# Nanobody design against a DUF6894 domain-containing protein

The target was a DUF6894 domain-containing protein from Bradyrhizobium erythrophlei.

Target sequence: MQKFFFDMKDGVPLRDSVGLEFKTNADAIAHCKVLAQHFRDESLRDDQDLEISVVNALGREIHRQFVHRE

Starting nanobody, numbered sequentially like the target: QVQLVESGGGLAQAGGSLRLSCAASGRTSDIKIVAWFRQPPGKEREFVAAGTSNLRSAYYADSVKGRFTISRDNAKNTVYLQMNSLKPEDTAVYYCAAMTVDYRKPNFEYDYWGQGTQVTVSS

Structure prediction before any mutation:
Amino acid sequence: MQKFFFDMKDGVPLRDSVGLEFKTNADAIAHCKVLAQHFRDESLRDDQDLEISVVNALGREIHRQFVHRE
Amino acid sequence: QVQLVESGGGLAQAGGSLRLSCAASGRTSDIKIVAWFRQPPGKEREFVAAGTSNLRSAYYADSVKGRFTISRDNAKNTVYLQMNSLKPEDTAVYYCAAMTVDYRKPNFEYDYWGQGTQVTVSS
């Protein structure tokens, strides 16, 4: 199990201070997609520049995606 | 404020199927992400499946992909884990978990956990 952090940015960065444990990078990236879908479904934080970054325990960003655009 | 109760565990043969249920009560409208975790004997708890509460998006650990399916019944506030093609390696206590996601706070953790249900798969 490794810990991953899901940082958000919509002009002002919001760092994930808690994190979640996943066995693989692929599992953490998949979780990022679930988070993005939640924000799309709820019409929350609808800034087209909203991003989520997946950061591993060593501080390395392993994935980044926009919430409201591809 | 949210209570989660798992059921449906038990003994199965390898290749068999089980369906787990996770009944939610209380302030269930606050739940945004639902998940299943499991803890094999003598090992750390590991991720199994998760999705948005409406299940428009769902994902699975590689070890269960294609065999397990997360689903829900909106009328009953109940999330299911359909487990097919069971293997002895699937033996574990299975937990459902729920996350309230608040875009104003800087963390994403599962806030509510059930007590767990035992699944045992014999070879």
């Amino acid at each position: 199990m490794q810990k991953f952090f899901f940082d958000m940015k919509d002009g002002v960065p919001l760092r994930d201070s808690v994190g979640l444990e996943f066995k693989t990078n692929a599992d953490a990236i998949a979780h990022c997609k679930v988070l993005a879908q939640h924000f799309r479904d709820e019409s929350l934080r609808d800034d087209q520049d909203l991003e989520i970054s997946v950061v591993n325990a060593l501080g390395r960003e392993i994935h980044r995606q926009f919430v409201h655009r591809e | 404020q949210v209570q989660l109760v798992e059921s449906g565990g038990g003994l199965a043969q390898a290749g068999g199927s089980l369906r787990l249920s996770c009944a939610a009560s209380g302030r269930t409208s606050d739940i945004k992400i639902v998940a299943w975790f499991r803890q094999p004997p003598g090992k750390e708890r590991e991720f199994v499946a998760a999705g948005t509460s409406n299940l428009r998006s769902a994902y699975y650990a590689d070890s269960v992909k294609g065999r397990f399916t997360i689903s829900r019944d909106n009328a009953k506030n109940t999330v299911y884990l359909q487990m097919n093609s069971l293997k002895p390696e699937d033996t574990a206590v299975y937990y459902c978990a729920a996350m309230t996601v608040d875009y104003r706070k800087p963390n994403f953790e599962y806030d509510y956990w059930g007590q767990g249900t035992q699944v045992t798969v014999s070879s």

All structures and changes in binding described here were computed, and none was measured.

## CDR1 and the CDR3 contacts

The first candidate combined Ile33→Arg in the binder's CDR1 with Asn107→Thr in CDR3. Ile33 had rested against the target's helical Val34 and Leu35, and Asn107 against Val18 in a target loop. Relative to the starting design, which served as the initial reference, the pair was expected to reduce affinity sharply. No reliable bound structure emerged. A charged arginine is probably a poor partner for valine and leucine, but the threonine could also have contributed.

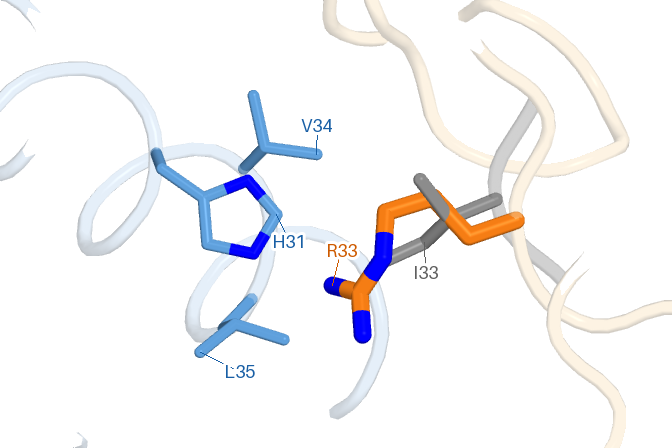
Ile33→Arg beside the target's His31, Val34 and Leu35, with the old side chain in gray, the new one in orange and target residues in blue. Dashes in these pictures mark polar contacts in a single prediction; the text goes by what most predictions agree on, which may be fewer bonds.

Phe108→Ile changed a CDR3 residue that lay against the target's Phe6, Met8, Leu35 and Phe39. This substitution was expected to enhance affinity, and the candidate became the reference. Isoleucine kept Phe6 and Leu35, exchanged Met8 and Phe39 for Asp16 and Leu20, and formed a backbone hydrogen bond to Asp16. A smaller hydrophobic side chain may have let the loop settle closer to that part of the target.

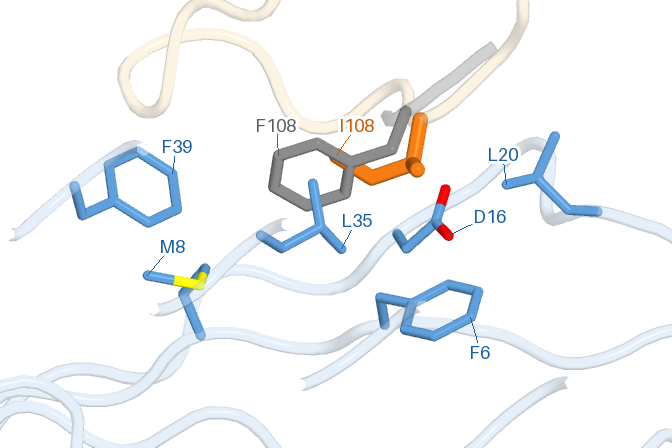
Phe108→Ile among the target's Phe6, Met8, Asp16, Leu20, Leu35 and Phe39.

Further along CDR3, Tyr110→Leu replaced a ring that contacted the target's Leu20 and His31 and hydrogen-bonded to the histidine. A large reduction in affinity was expected, and the complex could not be modelled with confidence. Leucine is hydrophobic but has neither the flat ring nor the hydroxyl, so this site probably needed more than a nonpolar filler.

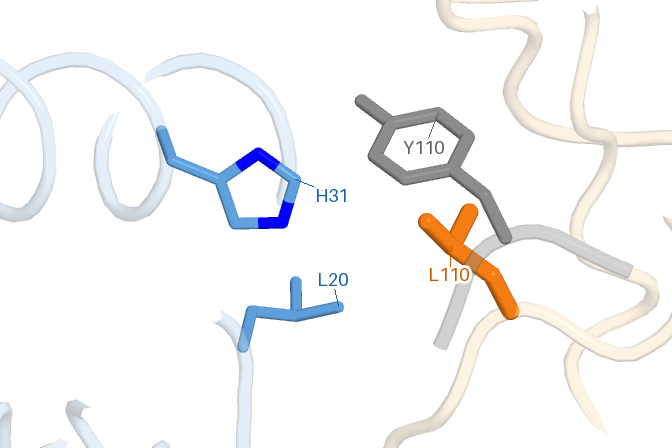
Tyr110→Leu next to the target's Leu20 and His31.

Tyr110→Phe altered the same contact with Leu20 and His31, this time alongside Asn107→Gly. In the reference, Asn107 touched the target's Val18 and hydrogen-bonded to Ser17. Affinity was again expected to fall steeply, and the binder's placement was uncertain. Loss of the tyrosine hydroxyl could explain both results at position 110, although glycine also removed a side chain and may have loosened the loop.

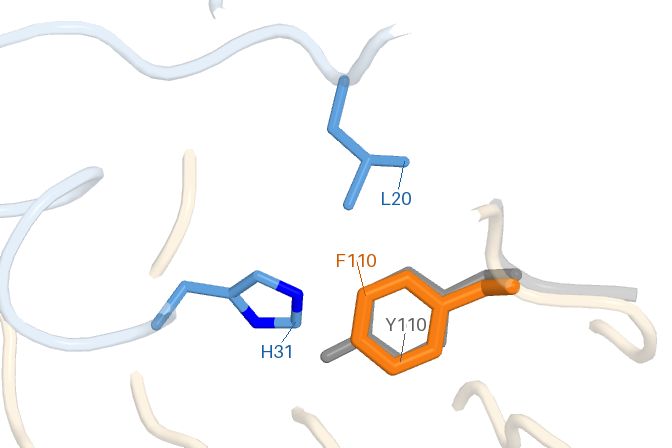
Tyr110→Phe with the target's Leu20 and His31.

Tyr103→Ala trimmed a CDR3 side chain that leaned on the target's Phe39 and Arg45. The candidate was expected to leave affinity about unchanged, and the reference was kept. Alanine only grazed Arg45, which suggested that the tyrosine ring had contributed little despite its contacts.

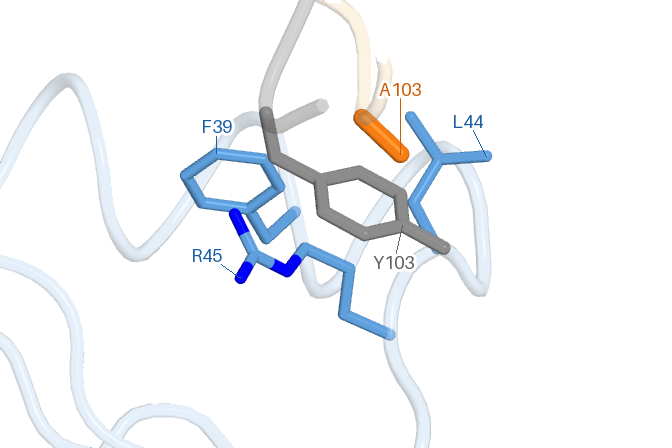
Tyr103→Ala near the target's Phe39, Leu44 and Arg45.

## CDR2 along the target helix

Asn54→Pro and Tyr59→Lys were made together in CDR2. Asn54 had hydrogen-bonded to the target's Asp41, while Tyr59 covered Ala30, Lys33 and Val34. Together they were expected to reduce affinity greatly, and no trustworthy complex was obtained. Proline may have distorted the loop, or the new lysine may have been repelled by the target's Lys33; the two effects could not be separated.

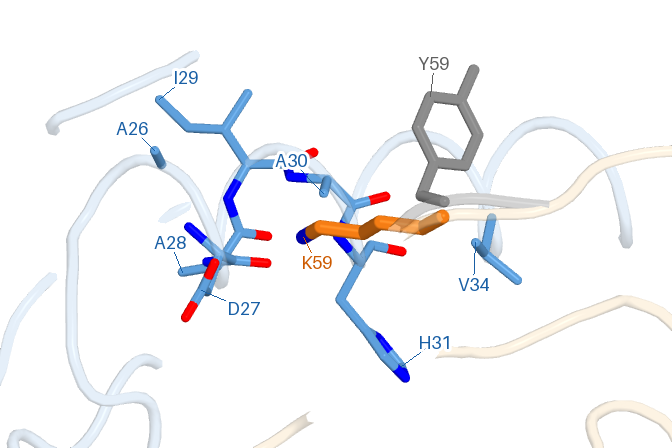
Tyr59→Lys, overlaid on the earlier design's pose, near the target's Asp27, Ala30, His31 and Val34.

Another candidate paired Ser57→Asp in CDR2 with Glu109→Leu in CDR3. The serine had touched the target's Gln37, and the glutamate Val18. The expected result was reduced affinity, with the binding arrangement left in doubt. An aspartate might be unwelcome one helical turn from the target's Asp41, but there were no dependable contacts to support that reading or to clear the leucine.

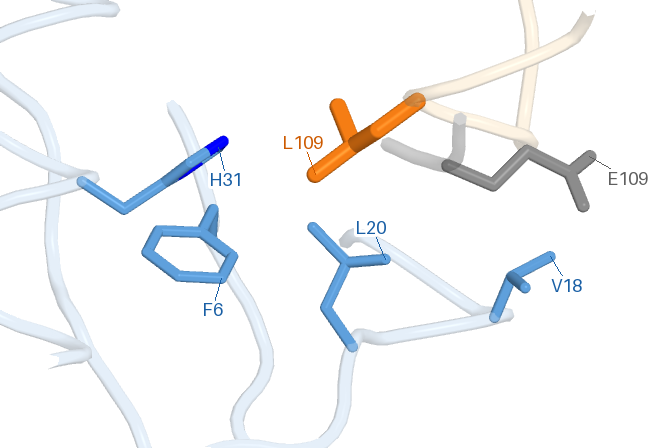
Glu109→Leu near the target's Phe6, Val18, Leu20 and His31.

Thr52→Tyr and Ser57→Arg enlarged two small CDR2 residues. Both had met the target's Gln37, and Thr52 also met His38. This combination was expected to reduce affinity severely and gave no convincing bound model. The loop may have lain too close to the helix to accommodate the added bulk.

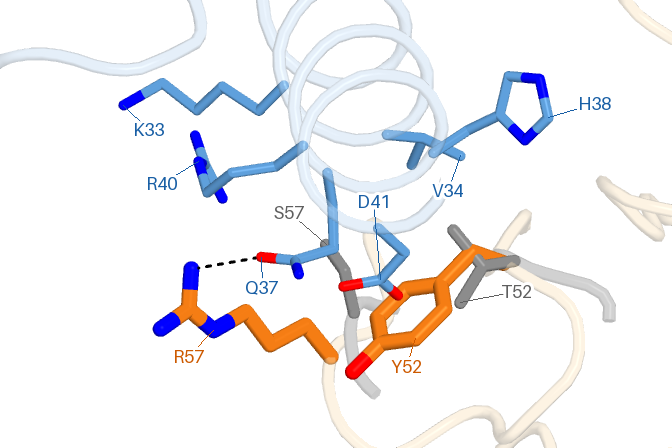
Thr52→Tyr and Ser57→Arg facing the target's Val34, Gln37, His38 and Asp41.

## CDR3 between the target's loops and helix

Tyr103→Arg and Asn107→Lys introduced two positive charges into CDR3. Tyr103 had contacted the target's Phe39 and Arg45, and Asn107 had touched Val18 and hydrogen-bonded to Ser17. The pair was expected to enhance affinity greatly, and it joined Ile108 in the new reference.

Arg103 lay against the target's Phe39 and Leu44 and formed salt bridges with Glu42 and Asp47, while the binder's Lys32 lost its own bridge to Glu42. Lys107 stayed on Val18, and the binder's Pro106 gained a backbone hydrogen bond to Ser17. Arginine plausibly suited the site because its stem could meet nonpolar residues while its tip reached acids, something neither tyrosine nor alanine could do. It was never tested alone, however, so the credit belonged to the pair.

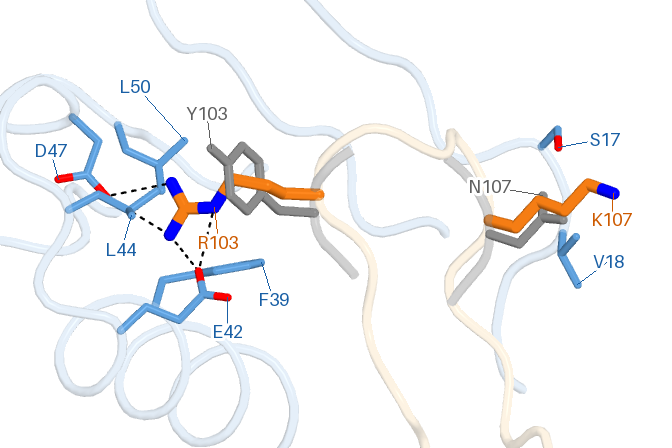
Tyr103→Arg and Asn107→Lys with the target's Ser17, Val18, Phe39, Glu42, Leu44 and Asp47.

Tyr59→Gly in CDR2 was then combined with Ile108→Met in CDR3. Tyr59 had rested on the target's Ala30 and Val34; Ile108 had contacted Phe6, Asp16 and Leu20, with a backbone hydrogen bond to Asp16. Affinity was expected to increase, so both substitutions were carried into the reference.

Gly59 hardly reached the helix. Met108 kept the hydrogen bond and nestled against the target's Phe6, Leu20 and Leu35. Elsewhere, the binder's Thr52 picked up Val34, its framework Glu46 reached Met1, and its Asp62 gained a backbone hydrogen bond to Asp27, while its Glu109 left Val18. Removing the ring may have let the binder shift closer, and flexible methionine may have fitted the hydrophobic patch better. Neither effect was isolated.

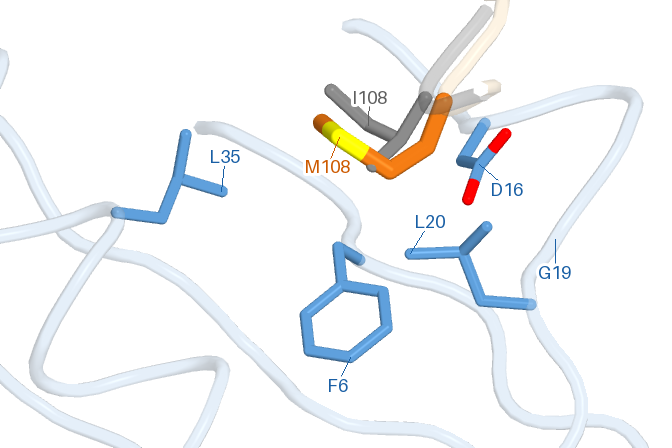
Ile108→Met among the target's Phe6, Asp16, Gly19, Leu20 and Leu35.

## CDR2 around the target's Gln37 and Asp41

Thr52→Tyr was tried with Lys107→Tyr. The threonine had sat against the target's Val34, Gln37 and His38, and the lysine against Val18. A large loss of affinity was expected. Tyr52 contacted His38 and Asp41, abandoning Val34 and Gln37, while Tyr107 remained on Val18. In CDR3, Pro106 lost the target's Leu14, and Met108 lost Phe6 and Leu20. Either new ring might have levered the loop off its hydrophobic seat.

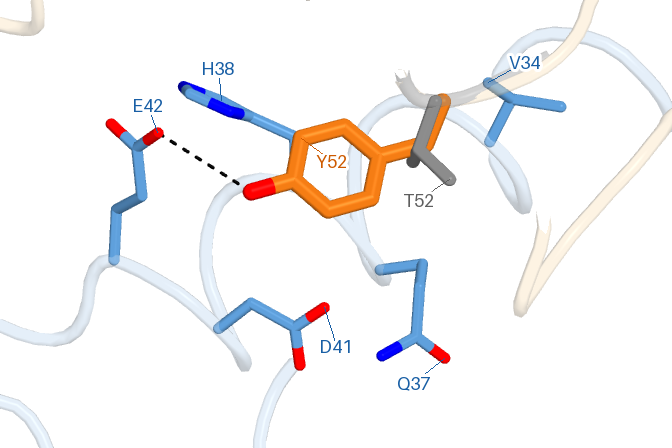
Thr52→Tyr beside the target's Val34, Gln37, His38, Asp41 and Glu42.

Asn54→Gln lengthened the binder side chain that hydrogen-bonded to the target's Asp41. No appreciable change in affinity was expected, and the reference stood. Glutamine made no persistent contact with the target, so that hydrogen bond appeared dispensable. Its loss alone was therefore unlikely to explain the earlier result with Pro54 and Lys59.

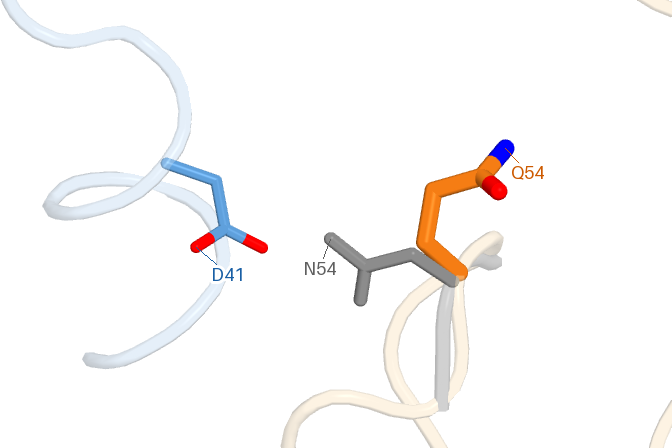
Asn54→Gln near the target's Asp41.

Thr52→Phe came with Arg56→Lys. Thr52 had contacted the target's Val34, Gln37 and His38, while Arg56 touched Gln37 and formed a salt bridge with Asp41. The candidate was expected to reduce affinity substantially. Lys56 preserved both interactions, whereas Phe52 traded Val34 for Asp41. In CDR3, Pro106 lost a hydrogen bond to the target's Ser17, although Met99, Met108 and Glu109 gained contacts with Leu20, Asp16 and Val18, respectively. Every candidate with a ring at position 52 had fared poorly, making crowding there the likeliest cause, though each carried a second substitution.

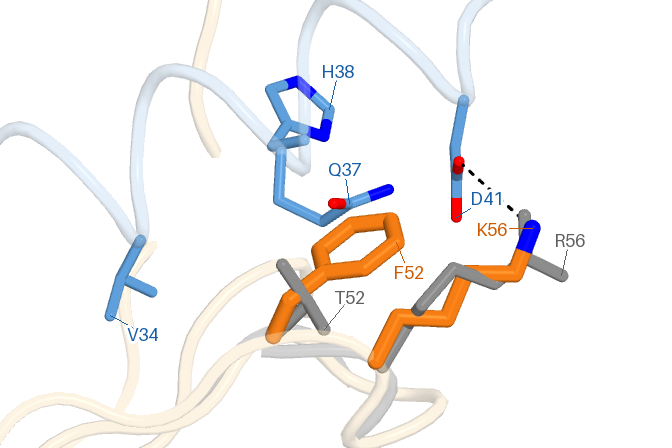
Thr52→Phe and Arg56→Lys with the target's Val34, Gln37, His38 and Asp41.

## Margins of the CDR2 and CDR3 contacts

Gly51→Lys and Ala58→Val changed CDR2 residues that only brushed the target's Val34. Expected affinity stayed roughly level, and neither was adopted. The new side chains remained marginal to Val34, and the binder's Arg103 gained a hydrogen bond to the backbone of the target's Phe39. The added atoms probably found little target surface to use.

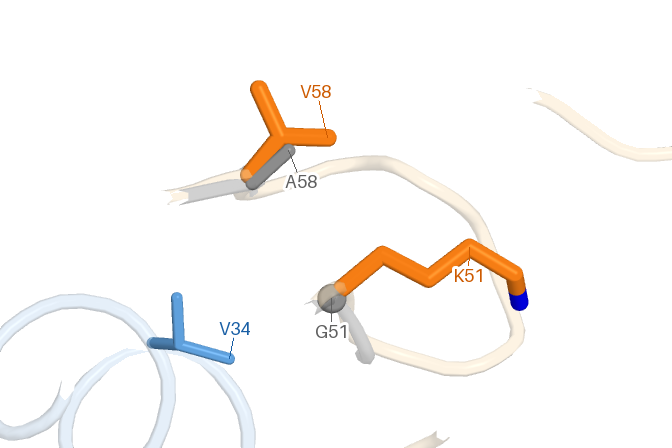
Gly51→Lys and Ala58→Val near the target's Val34.

Gly59→Asn and Arg104→Glu also altered residues with faint contacts, the former with the target's Ala30 and Val34 and the latter with Leu14. These substitutions were expected to reduce affinity. Asn59 made fuller contact with Ala30 and Val34, while Glu104 had no lasting partner. The binder's Phe47 and Met108 also reached the target's Asp27 and Asp16, respectively. The added contacts did not explain the decline. Placing a polar amide on a nonpolar surface, or reversing a charge near an acidic region, may have been costly.

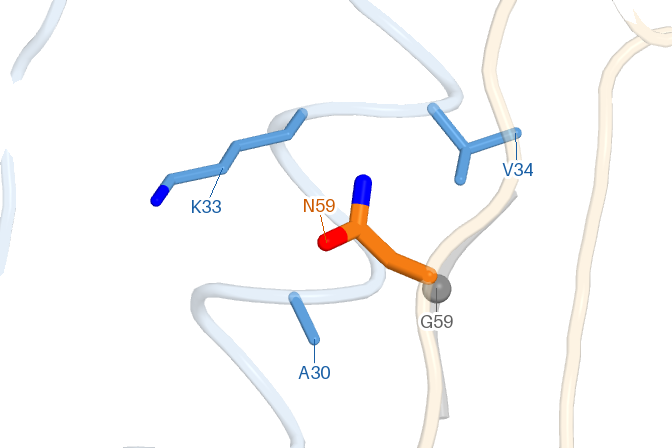
Gly59→Asn beside the target's Ala30, Lys33 and Val34.

Gly51→Tyr was paired with Tyr110→Arg. Gly51 had scarcely met the target's Val34, whereas Tyr110 lay against Leu20 and His31 and hydrogen-bonded to the histidine. Affinity was expected to drop markedly, and the bound geometry was unreliable. Position 51 had tolerated lysine, while every replacement of Tyr110 had accompanied a large predicted loss. Losing Tyr110 was thus the more likely cause, although a rigid ring at 51 could have added to it.

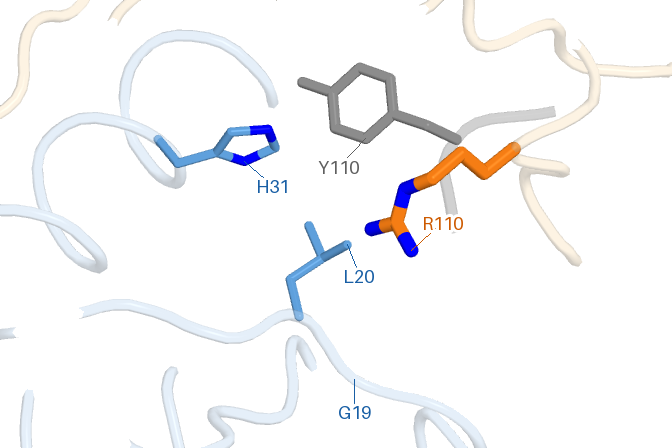
Tyr110→Arg, overlaid on the earlier design's pose, near the target's Gly19, Leu20 and His31.

## The resulting design

The best design overall carried Tyr59→Gly, Tyr103→Arg, Asn107→Lys and Phe108→Met, the last by way of isoleucine. Its interface was modelled with confidence, and it was expected to have much higher affinity than the starting nanobody.

Final sequence: QVQLVESGGGLAQAGGSLRLSCAASGRTSDIKIVAWFRQPPGKEREFVAAGTSNLRSAGYADSVKGRFTISRDNAKNTVYLQMNSLKPEDTAVYYCAAMTVDRRKPKMEYDYWGQGTQVTVSS

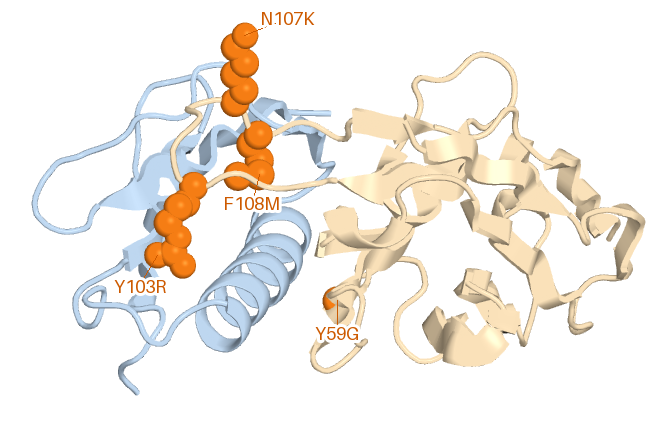
The whole final complex, with the target in pale blue, the binder in pale orange and side chains that differ from the start as orange spheres.

## What this target wants from a binder

The predictions favored a CDR3 that combined hydrophobic fit with well-placed polar groups. At binder position 108, they preferred an aliphatic side chain against the target's Phe6, Leu20 and Leu35, with a backbone hydrogen bond to Asp16. At 110 they favored keeping tyrosine against Leu20 and His31. The largest predicted gain came from Arg103, reaching the target's Glu42 and Asp47, together with Lys107 on Val18. The binder's Val101 and Pro106, never varied, supplied contacts with the helix and the Ser17 loop, respectively.

Along the target helix, the predictions favored hydrophobic Ile33 against Val34 and Leu35, small residues at binder positions 52 and 57, and glycine at 59, although all this evidence came from paired substitutions. The binder's Arg56 provided a salt bridge to the target's Asp41, while the hydrogen bond from Asn54 appeared optional.

The clearest things to avoid were replacing Tyr110 and putting an aromatic ring at binder position 52. Charged residues at 33 or 57, proline at 54, lysine at 59 and an acid at 104 were also suspect, each having appeared only in pairs expected to reduce affinity.